The surface this antibody Fv covers on its target, an ArsC family reductase from Betaproteobacteria, is made of several helical stretches and the loops beside them. Every structure and binding effect described here, however plausible, is a computed prediction and not a measurement.

Target sequence: MPSVTLYSIPNCDTMKKARAWLAEHPLDVVFHDYKKQGVSPELIQGWLALGATLDTLLNRKGTTWRKLDDASRAQAEQPDGAVALMVAQPSLIKRPVLVCDGQVLVGFSDASYQAFFAGRL

Starting design: VH: EVQLVQSGAEVKKPGASVKVSCKASGYIDTDAATHWVRQAPGQGLEWIGGILPAIDFRFYRRKFQGRVTMTADTSTSTVYMELSSLRSEDTAVYYCARKEDDYSKWFLYWGQGTLVTVSS VL: DVQVTQSPSSLSASVGDRVTITCRSSQSLLDSGGDNGLSWYLHKPGKAPQLLIYEASNRASGVPDRFSGSGSGTDFTLTISSLQPEDFATYYCQQYYDDPYTFGQGTKVEIK

The two are predicted to dock like this:
């Protein structure tokens, strides 16, 4: 049974969607709770090494982004600045982040999960 | 603008069931969850649970597990909450609620409420 | 379950008064990113609840400046700087830090 690590903050409806999808498939799911375990630069760099990009990881749609000042948003234009900002405010990370078989998928959609798991189930 | 319109008031006897509808209009993410919250007379607000229609996923507060069932008709953008084995303490106004988007955590859009009265 | 408790349960006030309502959580609502999972709602009989404040201190769109929220961790405050006639209502805090979502018991603000 393939092992999946799902990274998120609890009580996000998108995370509930992702968990429901995974539960209908023969997958061994481990949840990494940002609140309990935190987010380090090393964790984010790990996702980047597996193929994530800062553009896909950074959530510019949420209220946390909208309440940032201009200096903070400008910080996110540089790679090291974006990582630092996401470590300081994990709510800026798109949720969930899924890792399976050394590959990463950011966010949830039925289409993206179907495509990602094609041939793995 | 998102609007949530609920079905009308209901009067039920103890032991019966009630089914309340919540129809969404305006720009709607059909993948977004609909939550339910109630208020009994003289009491505060109480979260019941929610439904994610796109994947037919339900999540209920433990005290309602076994008595509440949520369903959806995505063709009409309508969600239903059914509460069975009604008791007098289930008398309440029932609200449907939605968040702004999947990343938001607080309720922004609310239905007008549906009074359910349970009396013998 | 995370419990949130409001104080006072009711108060009487006049138009123009400064009103302060507190909300205390049984555990910290502050996440690792510095966000507090607490909102404030206004509720009038026969009407839907209205979001006033999210993440402890941010006013929702269209909410007048007289409403402000403060606090972090376990202790939170809603302040109405100058009470208006339309502000006589019941106010609820709600935590969304952990399942299940829970509301305070409410604070009824009545005309003196």
């Amino acid at each position: 049974m393939p092992s999946v690590t799902l990274y998120s903050i609890p009580n996000c409806d998108t995370m509930k969607k992702a968990r429901a999808w995974l539960a209908e498939h023969p997958l061994d799911v481990v949840f990494h709770d940002y609140k309990k375990q935190g987010v380090s630069p090393e964790l984010i760099q790990g996702w980047l090494a597996l193929g994530a990009t800062l553009d896909t990881l950074l959530n510019r749609k949420g209220t946390t982004w909208r309440k940032l000042d201009d200096a903070s948003r400008a910080q996110a234009e540089q790679p090291d600045g974006a990582v630092a900002l996401m470590v300081a405010q994990p709510s800026l990370i798109k949720r969930p982040v899924l890792v399976c078989d050394g590959q990463v998928l950011v966010g949830f959609s039925d289409a993206s999960y179907q495509a990602f798991f094609a041939g793995r189930l | 603008e998102v609007q949530l319109v609920q079905s009308g008031a209901e009067v039920k006897k103890p032991g019966a069931s009630v089914k309340v509808s919540c129809k969404a209009s305006g720009y709607i993410d059909t993948d977004a969850a609909t939550h339910w919250v109630r208020q009994a007379p003289g009491q505060g607000l109480e979260w019941i649970g929610g439904i994610l229609p796109a994947i037919d996923f339900r999540f209920y507060r433990r005290k309602f597990q076994g008595r509440v069932t949520m369903t959806a008709d995505t063709s009409t953008s309508t969600v239903y909450m059914e509460l069975s084995s009604l008791r007098s303490e289930d008398t309440a106004v029932y609200y449907c609620a939605r968040k702004e988007d999947d990343y938001s955590k607080w309720f922004l859009y609310w239905g007008q409420g549906t009074l359910v009265t349970v009396s013998s | 379950d995370v419990q949130v408790t409001q104080s006072p349960s009711s108060l009487s006030a006049s138009v123009g008064d400064r009103v302060t309502i507190t909300c205390r959580s049984s555990q910290s609502l502050l996440d690792s990113g510095g966000d507090n999972g607490l909102s404030w709602y206004l509720h009038k009989p026969g009407k839907a609840p209205q979001l006033l404040i999210y993440e402890a201190s941010n006013r929702a769109s269209g909410v007048p400046d007289r409403f402000s929220g403060s606090g972090s961790g376990t202790d939170f405050t809603l302040t109405i700087s100058s009470l208006q006639p339309e502000d006589f209502a019941t106010y609820y805090c709600q935590q969304y830090y952990d399942d299940p979502y829970t509301f305070g018991q409410g604070t009824k603000v009545e005309i003196k």

Numbering runs sequentially along each chain, not by an antibody scheme, and binder residues are marked VH or VL. Each mutant is made from the current lead, the best design so far, and compared with it.

## Mutant 1: VL D35→F

Q: The starting design cannot be placed reliably on the target, so VL D35 in CDR-L1 has no known partners. What is your verdict on VL D35→F: tighter, looser, or the same binding?

A: Looser, by prediction. The mutant cannot be placed reliably either, so no contacts explain the cost of trading an acid for an aromatic ring. The starting design remains the current lead.

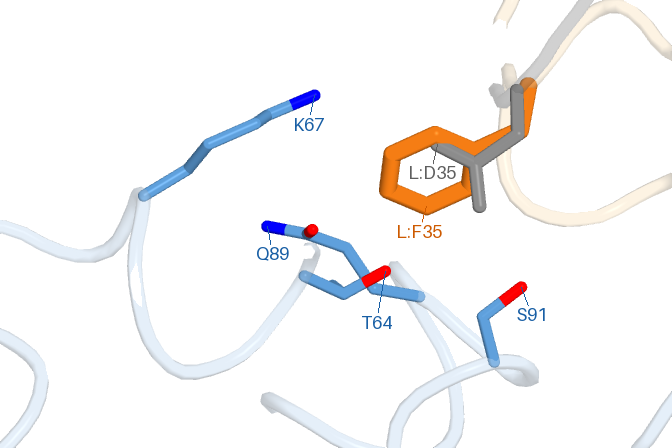
VL D35→F with target T64, K67, Q89 and S91, showing the old side chain in gray, the new one in orange and target residues in blue. Here and below, any dashes link polar atoms that lie close in one sampled model; the text counts only contacts that most of the models share.

## Mutant 2: VH K105→L

Q: VH K105, in CDR-H3, likewise has no dependable contacts. Can you help me work out how VH K105→L affects recognition of the target?

A: Predicted recognition improves greatly, and this mutant becomes the current lead. The complex now has a credible arrangement, with the leucine against target I9 and N11. A hydrophobic side chain probably suits the isoleucine better than a charged one does, especially on a surface already rich in lysine and arginine.

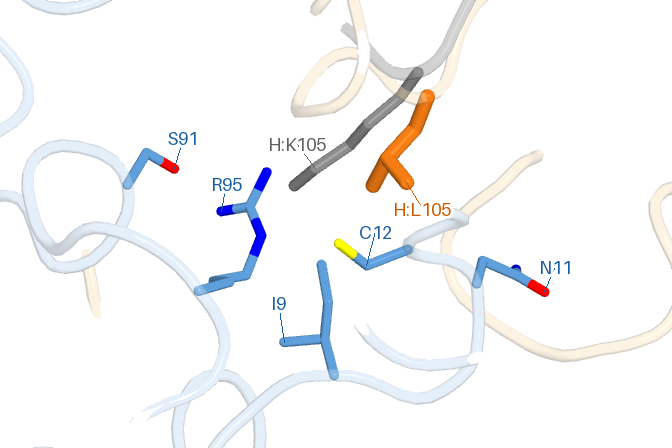
VH K105→L with target I9, N11, C12, S91 and R95.

## Mutant 3: VL N58→W

Q: VL N58, in CDR-L2, rests against target K67. Is VL N58→W likely to make the binder stickier?

A: No, binding is predicted to be about unchanged, and the edit is not kept. Tryptophan lies against the same lysine and finds no further partner, so its extra surface seems to go unused.

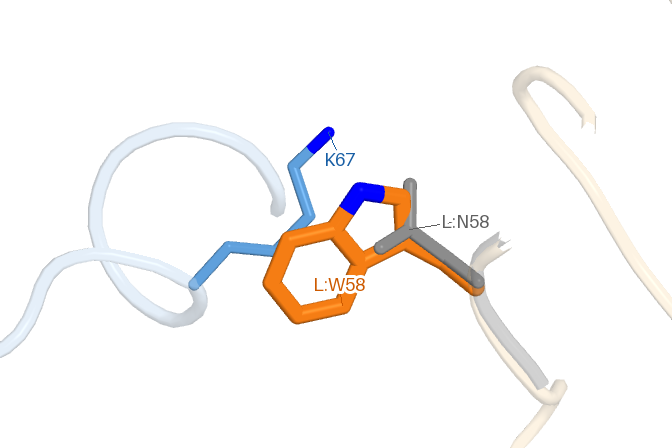
VL N58→W with target K67.

## Mutant 4: VH A33→K

Q: VH A33, in CDR-H1, sits against target D13. Your verdict on VH A33→K: tighter, looser, or the same?

A: Much looser in the prediction, so alanine stays. The lysine touches target D13 without forming a salt bridge, and it brings a positive charge close to target K16. Hydrogen bonds from VH H35 to target D13 and from the VH D31 backbone to target K17 disappear, while CDR-H2 shifts its packing. Both repulsion and bulk may be responsible.

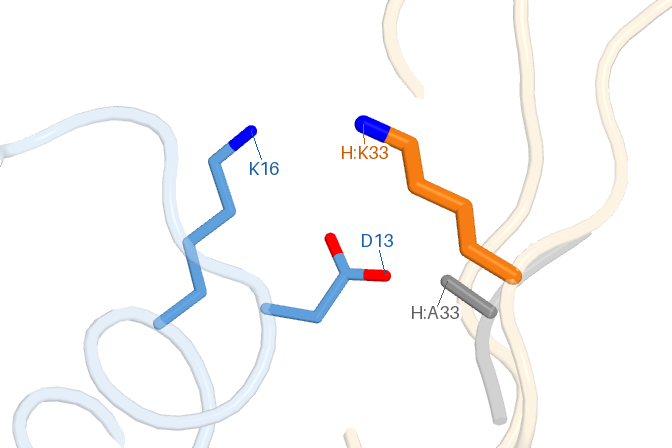
VH A33→K with target D13 and K16.

## Mutant 5: VL G33→L

Q: VL G33, in CDR-L1, only grazes target A88 and P90. What do you suppose VL G33→L does to recognition?

A: Predicted recognition suffers badly, and the edit is dropped. The binder no longer has a trustworthy placement, leaving no new contacts to read. Perhaps leucine lacks room, or the loop needs a backbone shape that glycine adopts easily.

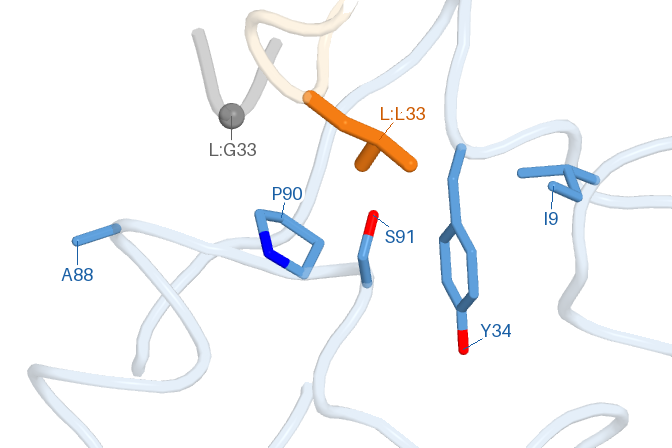
VL G33→L with target I9, Y34, A88, P90 and S91.

## Mutant 6: VL G33→T

Q: Take the same glycine, at the edge of target A88 and P90. Is VL G33→T likely to make the binder stickier?

A: No, it is predicted to be less sticky, and glycine stays. Threonine settles against target P90, but neighbouring VL S32 exchanges its hydrogen bond to the backbone of target Y34 for one to target G38. With both replacements losing ground, a side chain here probably disturbs how the loop sits.

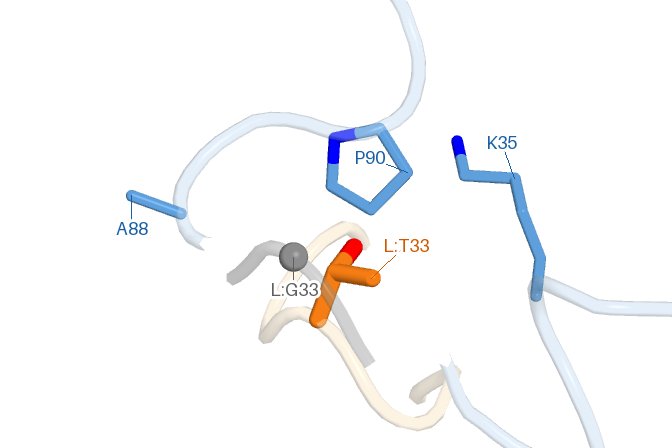
VL G33→T with target K35, A88 and P90.

## Mutant 7: VH S104→E

Q: VH S104, in CDR-H3, just brushes target R95. Give a verdict on VH S104→E: tighter, looser, or the same?

A: Tighter, as modelled, and the edit joins VH K105→L in the current lead. Glutamate hydrogen-bonds to both the backbone and the side chain of target T63. Elsewhere, VH D102 gains contact with target D13, including a bond between their backbones, and VH D31 loses its backbone bond to target K17. The likely benefit is that the longer side chain reaches partners serine cannot; it forms no salt bridge.

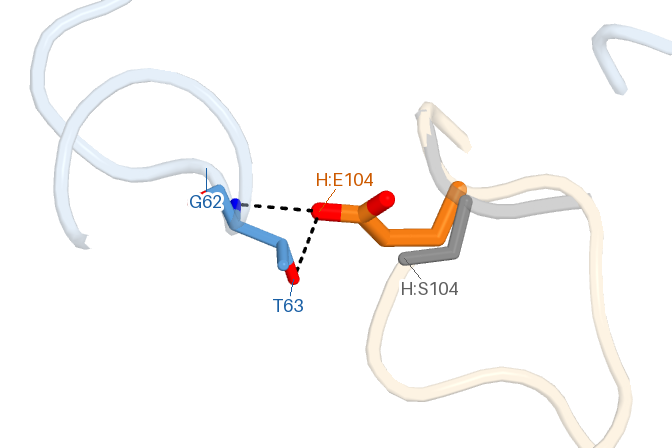
VH S104→E with target G62 and T63.

## Mutant 8: VL D98→E

Q: VL D98, in CDR-L3, forms a salt bridge with target K36, and its backbone hydrogen-bonds to target N11. Can you tell me how VL D98→E affects recognition?

A: Predicted recognition looks essentially the same, so aspartate is retained. Glutamate keeps the salt bridge but gives up the bond to target N11, and other contacts come and go around target K35. Either acid appears able to serve target K36.

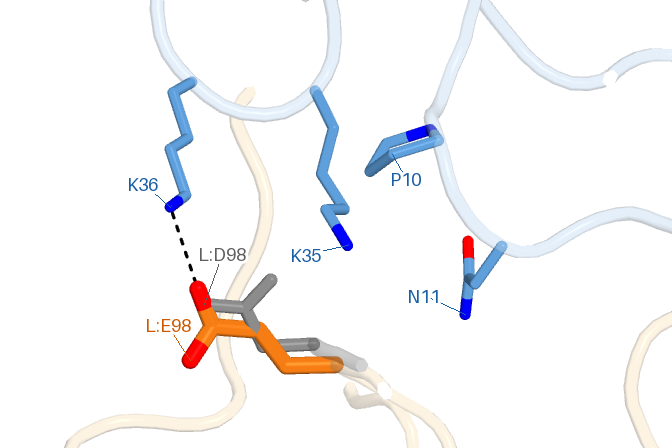
VL D98→E with target P10, N11, K35 and K36.

## Mutant 9: VH L52→H

Q: VH L52, in CDR-H2, lies across target D13, K16 and K17 on a helix. Is VH L52→H likely to make the binder stickier?

A: No, computed binding is about unchanged, and leucine stays. Histidine touches target D13 and K17 and hydrogen-bonds to the backbone of the former, but it no longer reaches target K16. The new bond may roughly offset the lost packing.

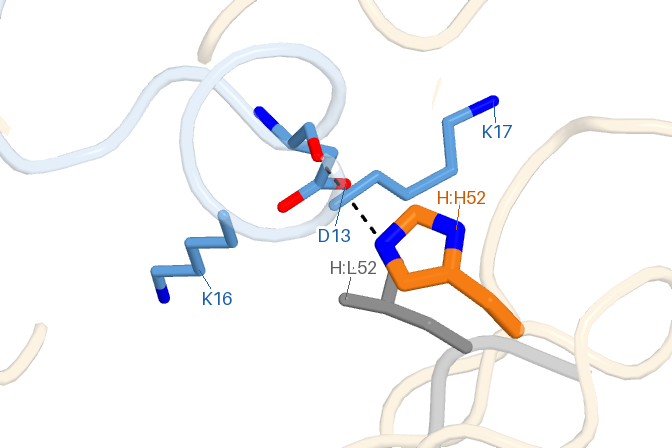
VH L52→H with target D13, K16 and K17.

## Mutant 10: VH Y103→F

Q: VH Y103, in CDR-H3, nestles against target T14, K94 and R95, and its backbone hydrogen-bonds to that arginine. What is the verdict on VH Y103→F: tighter, looser, or the same?

A: Looser, by prediction, so tyrosine is kept. Phenylalanine preserves all these contacts, which therefore do not explain the loss. The missing hydroxyl may matter in such polar surroundings.

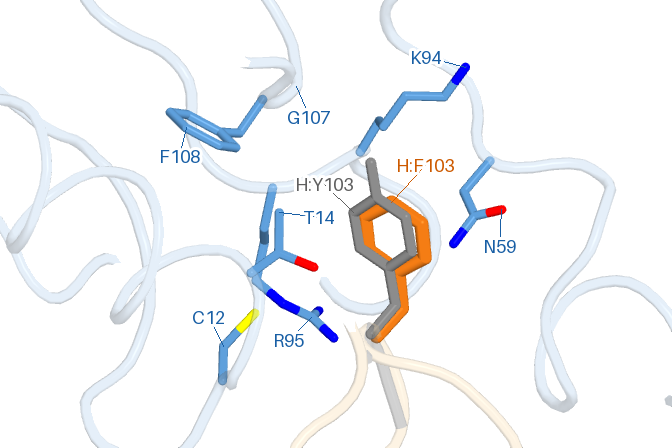
VH Y103→F with target residues including T14, N59, K94 and R95.

## Mutant 11: VL D98→Q

Q: Return to VL D98, paired with target K36 and bonded through its backbone to target N11. How would you expect VL D98→Q to affect recognition?

A: Recognition suffers in the prediction, and the edit is set aside. Glutamine loses the salt bridge and only skims target N11, which also loses contacts with VH K99 and VL Y101. Since the similarly sized glutamate is tolerated, negative charge is probably what matters here.

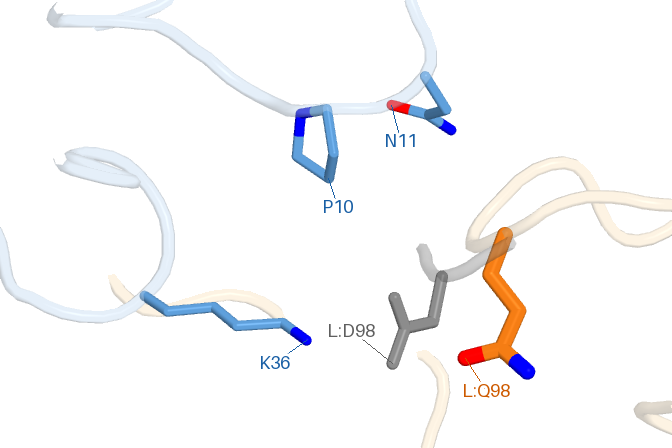
VL D98→Q with target P10, N11 and K36.

## Mutant 12: VL S32→G

Q: VL S32, in CDR-L1, hydrogen-bonds to the backbone of target Y34 and K35. It also leans on that lysine and bonds with it backbone to backbone. Is VL S32→G likely to make the binder stickier?

A: No, it is predicted to be far less sticky, and serine stays. Only the bond between backbones survives. The small hydroxyl side chain seems to fasten this loop to the target, and glycine's flexibility may add to the cost of removing it.

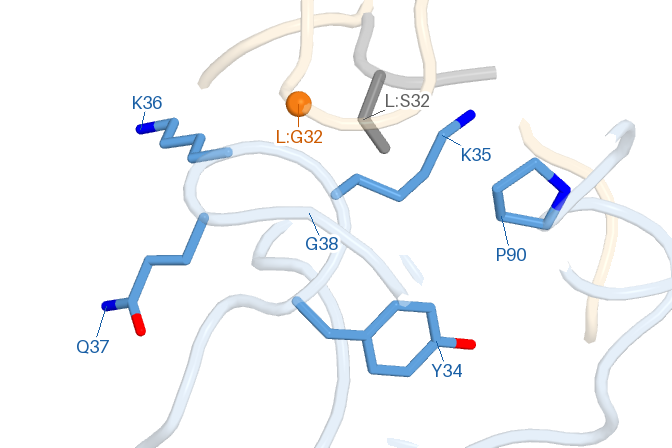
VL S32→G with target residues including Y34, K35, K36 and G38.

## Mutant 13: VH D102→Y

Q: VH D102, in CDR-H3, makes a salt bridge with target K17 and backbone hydrogen bonds with target D13 and T14, while lying close to the like charge of D13. Your verdict on VH D102→Y: tighter, looser, or the same?

A: Much looser, as computed, so the current lead stands. Tyrosine merely rests on target T14, with the salt bridge and backbone bonds gone. VH D31 pairs with target K17 instead, without rescuing the result. The aspartate's network is apparently worth far more than relief from a nearby like charge.

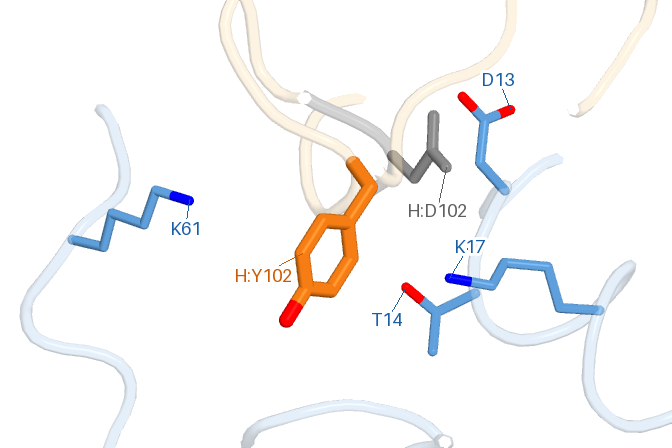
VH D102→Y with target D13, T14, K17 and K61.

## Mutant 14: VH L52→E

Q: Consider again VH L52, against target D13, K16 and K17. Can you help me understand the effect of VH L52→E on recognition?

A: Predicted recognition suffers greatly, and leucine remains. Glutamate forms a salt bridge with target K17 but loses touch with target D13 and K16, and VH D102 loses a backbone bond to target T14. Because histidine is tolerated, polarity alone is an unlikely cause. Another negative charge near target D13 is a more plausible one.

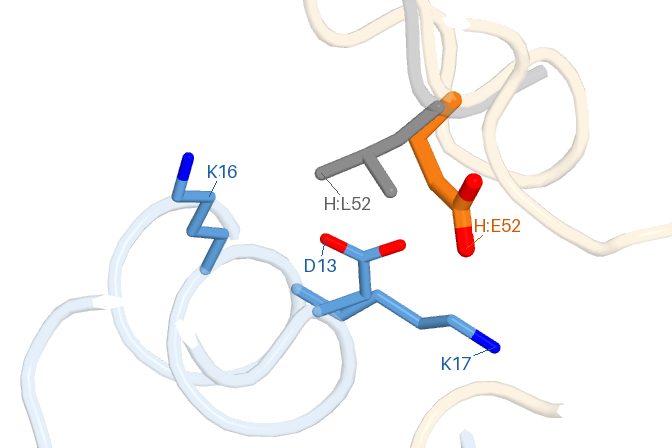
VH L52→E with target D13, K16 and K17.

## Mutant 15: VH F57→S

Q: VH F57, in CDR-H2, lays its ring against target A20. Is VH F57→S likely to make the binder stickier?

A: Yes, it is predicted to be stickier, and the edit is carried into the current lead. Serine hardly reaches target A20, but VH I55 now packs there, and VL D99 gains a salt bridge with target K16. The benefit looks indirect: removing the ring may let other residues settle closer.

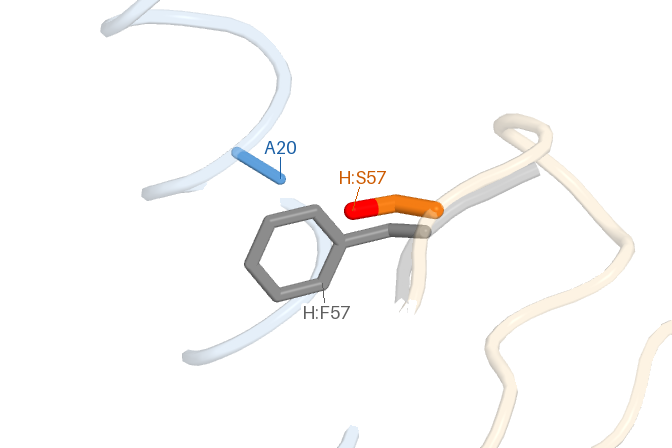
VH F57→S with target A20.

## Mutant 16: VH E100→D

Q: VH E100, in CDR-H3, forms a salt bridge with target R66. Give a verdict on VH E100→D: tighter, looser, or the same?

A: Looser, by prediction, so glutamate stays. Aspartate keeps the bridge, but VH D102 loses a backbone bond to target T14 and its packing against target K17. Reaching the arginine with a shorter side chain may pull the loop out of position.

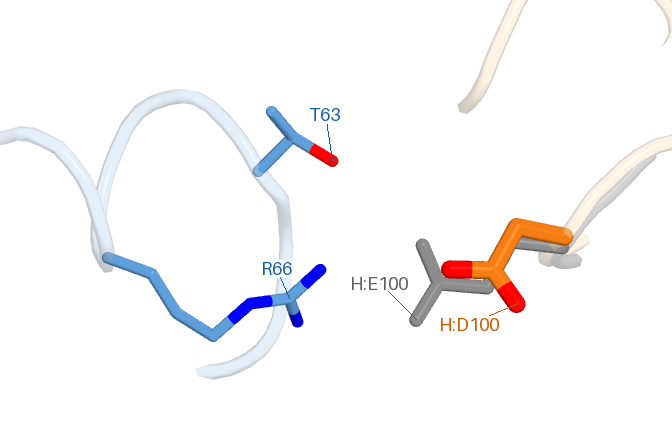
VH E100→D with target T63 and R66.

## Mutant 17: VH Y103→F

Q: With VH S57 now present, VH Y103 still lies against target T14, K94 and R95. What do you think VH Y103→F does to recognition in this setting?

A: Predicted recognition suffers again, and tyrosine is retained. Phenylalanine keeps the same packing and the backbone bond to target R95, although VH D102 no longer packs against target K17. The contacts explain little, but the same result in two backgrounds suggests that the hydroxyl contributes.

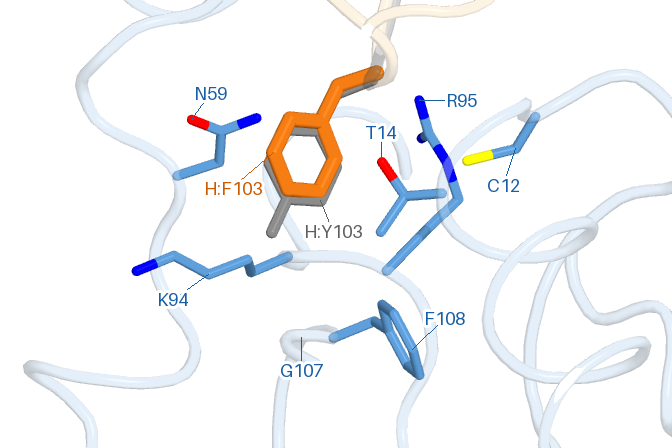
VH Y103→F with target residues including T14, K94, R95 and F108.

## The best design and what the target wants

The best design overall is VH K105→L/S104→E/F57→S. It is predicted to bind far better than the start, with a confidently modelled interface.

Final design: VH: EVQLVQSGAEVKKPGASVKVSCKASGYIDTDAATHWVRQAPGQGLEWIGGILPAIDSRFYRRKFQGRVTMTADTSTSTVYMELSSLRSEDTAVYYCARKEDDYELWFLYWGQGTLVTVSS VL: DVQVTQSPSSLSASVGDRVTITCRSSQSLLDSGGDNGLSWYLHKPGKAPQLLIYEASNRASGVPDRFSGSGSGTDFTLTISSLQPEDFATYYCQQYYDDPYTFGQGTKVEIK

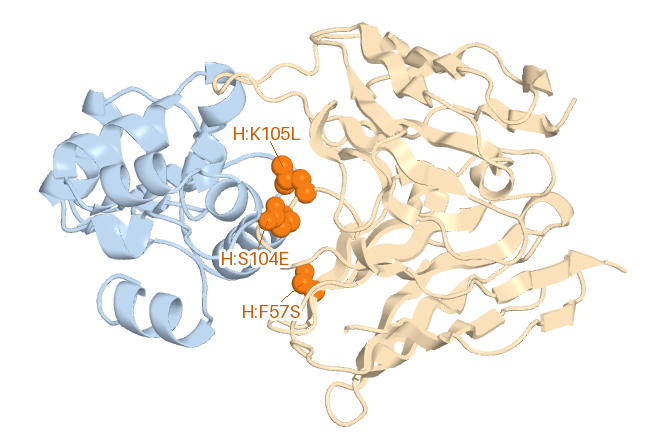
The whole final complex, with the target in pale blue, the binder in pale orange and the side chains of VH K105→L/S104→E/F57→S as orange spheres.

The predictions favor an interface built around CDR-H3. The largest gain comes from hydrophobic leucine at VH 105, which ends up against target I9, N11 and C12. Around it, they favor glutamate at VH 104 to hydrogen-bond with target T63, tyrosine over phenylalanine at VH 103, aspartate at VH 102 for target K17, and the longer acid at VH 100 for target R66.

The light chain meets the target's lysines with acids: VL D31 pairs with target K35, VL E55 with target K67, VL D99 with target K16, and either acid at VL 98 with target K36. In CDR-L1, the predictions favor serine at VL 32 to hold the target's backbone, with glycine at VL 33. Along the helix carrying target D13 to A20, they favor small residues at VH 33 and VH 57, and leucine or histidine at VH 52.

They disfavor lysine at VH 33 or VH 105, glutamate at VH 52, neutral glutamine at VL 98, and bulky replacements at VH 102 or VL 33. Acids suit this largely basic surface where their position and length fit, but a salt bridge does not guarantee better predicted binding when the contacts around it are lost.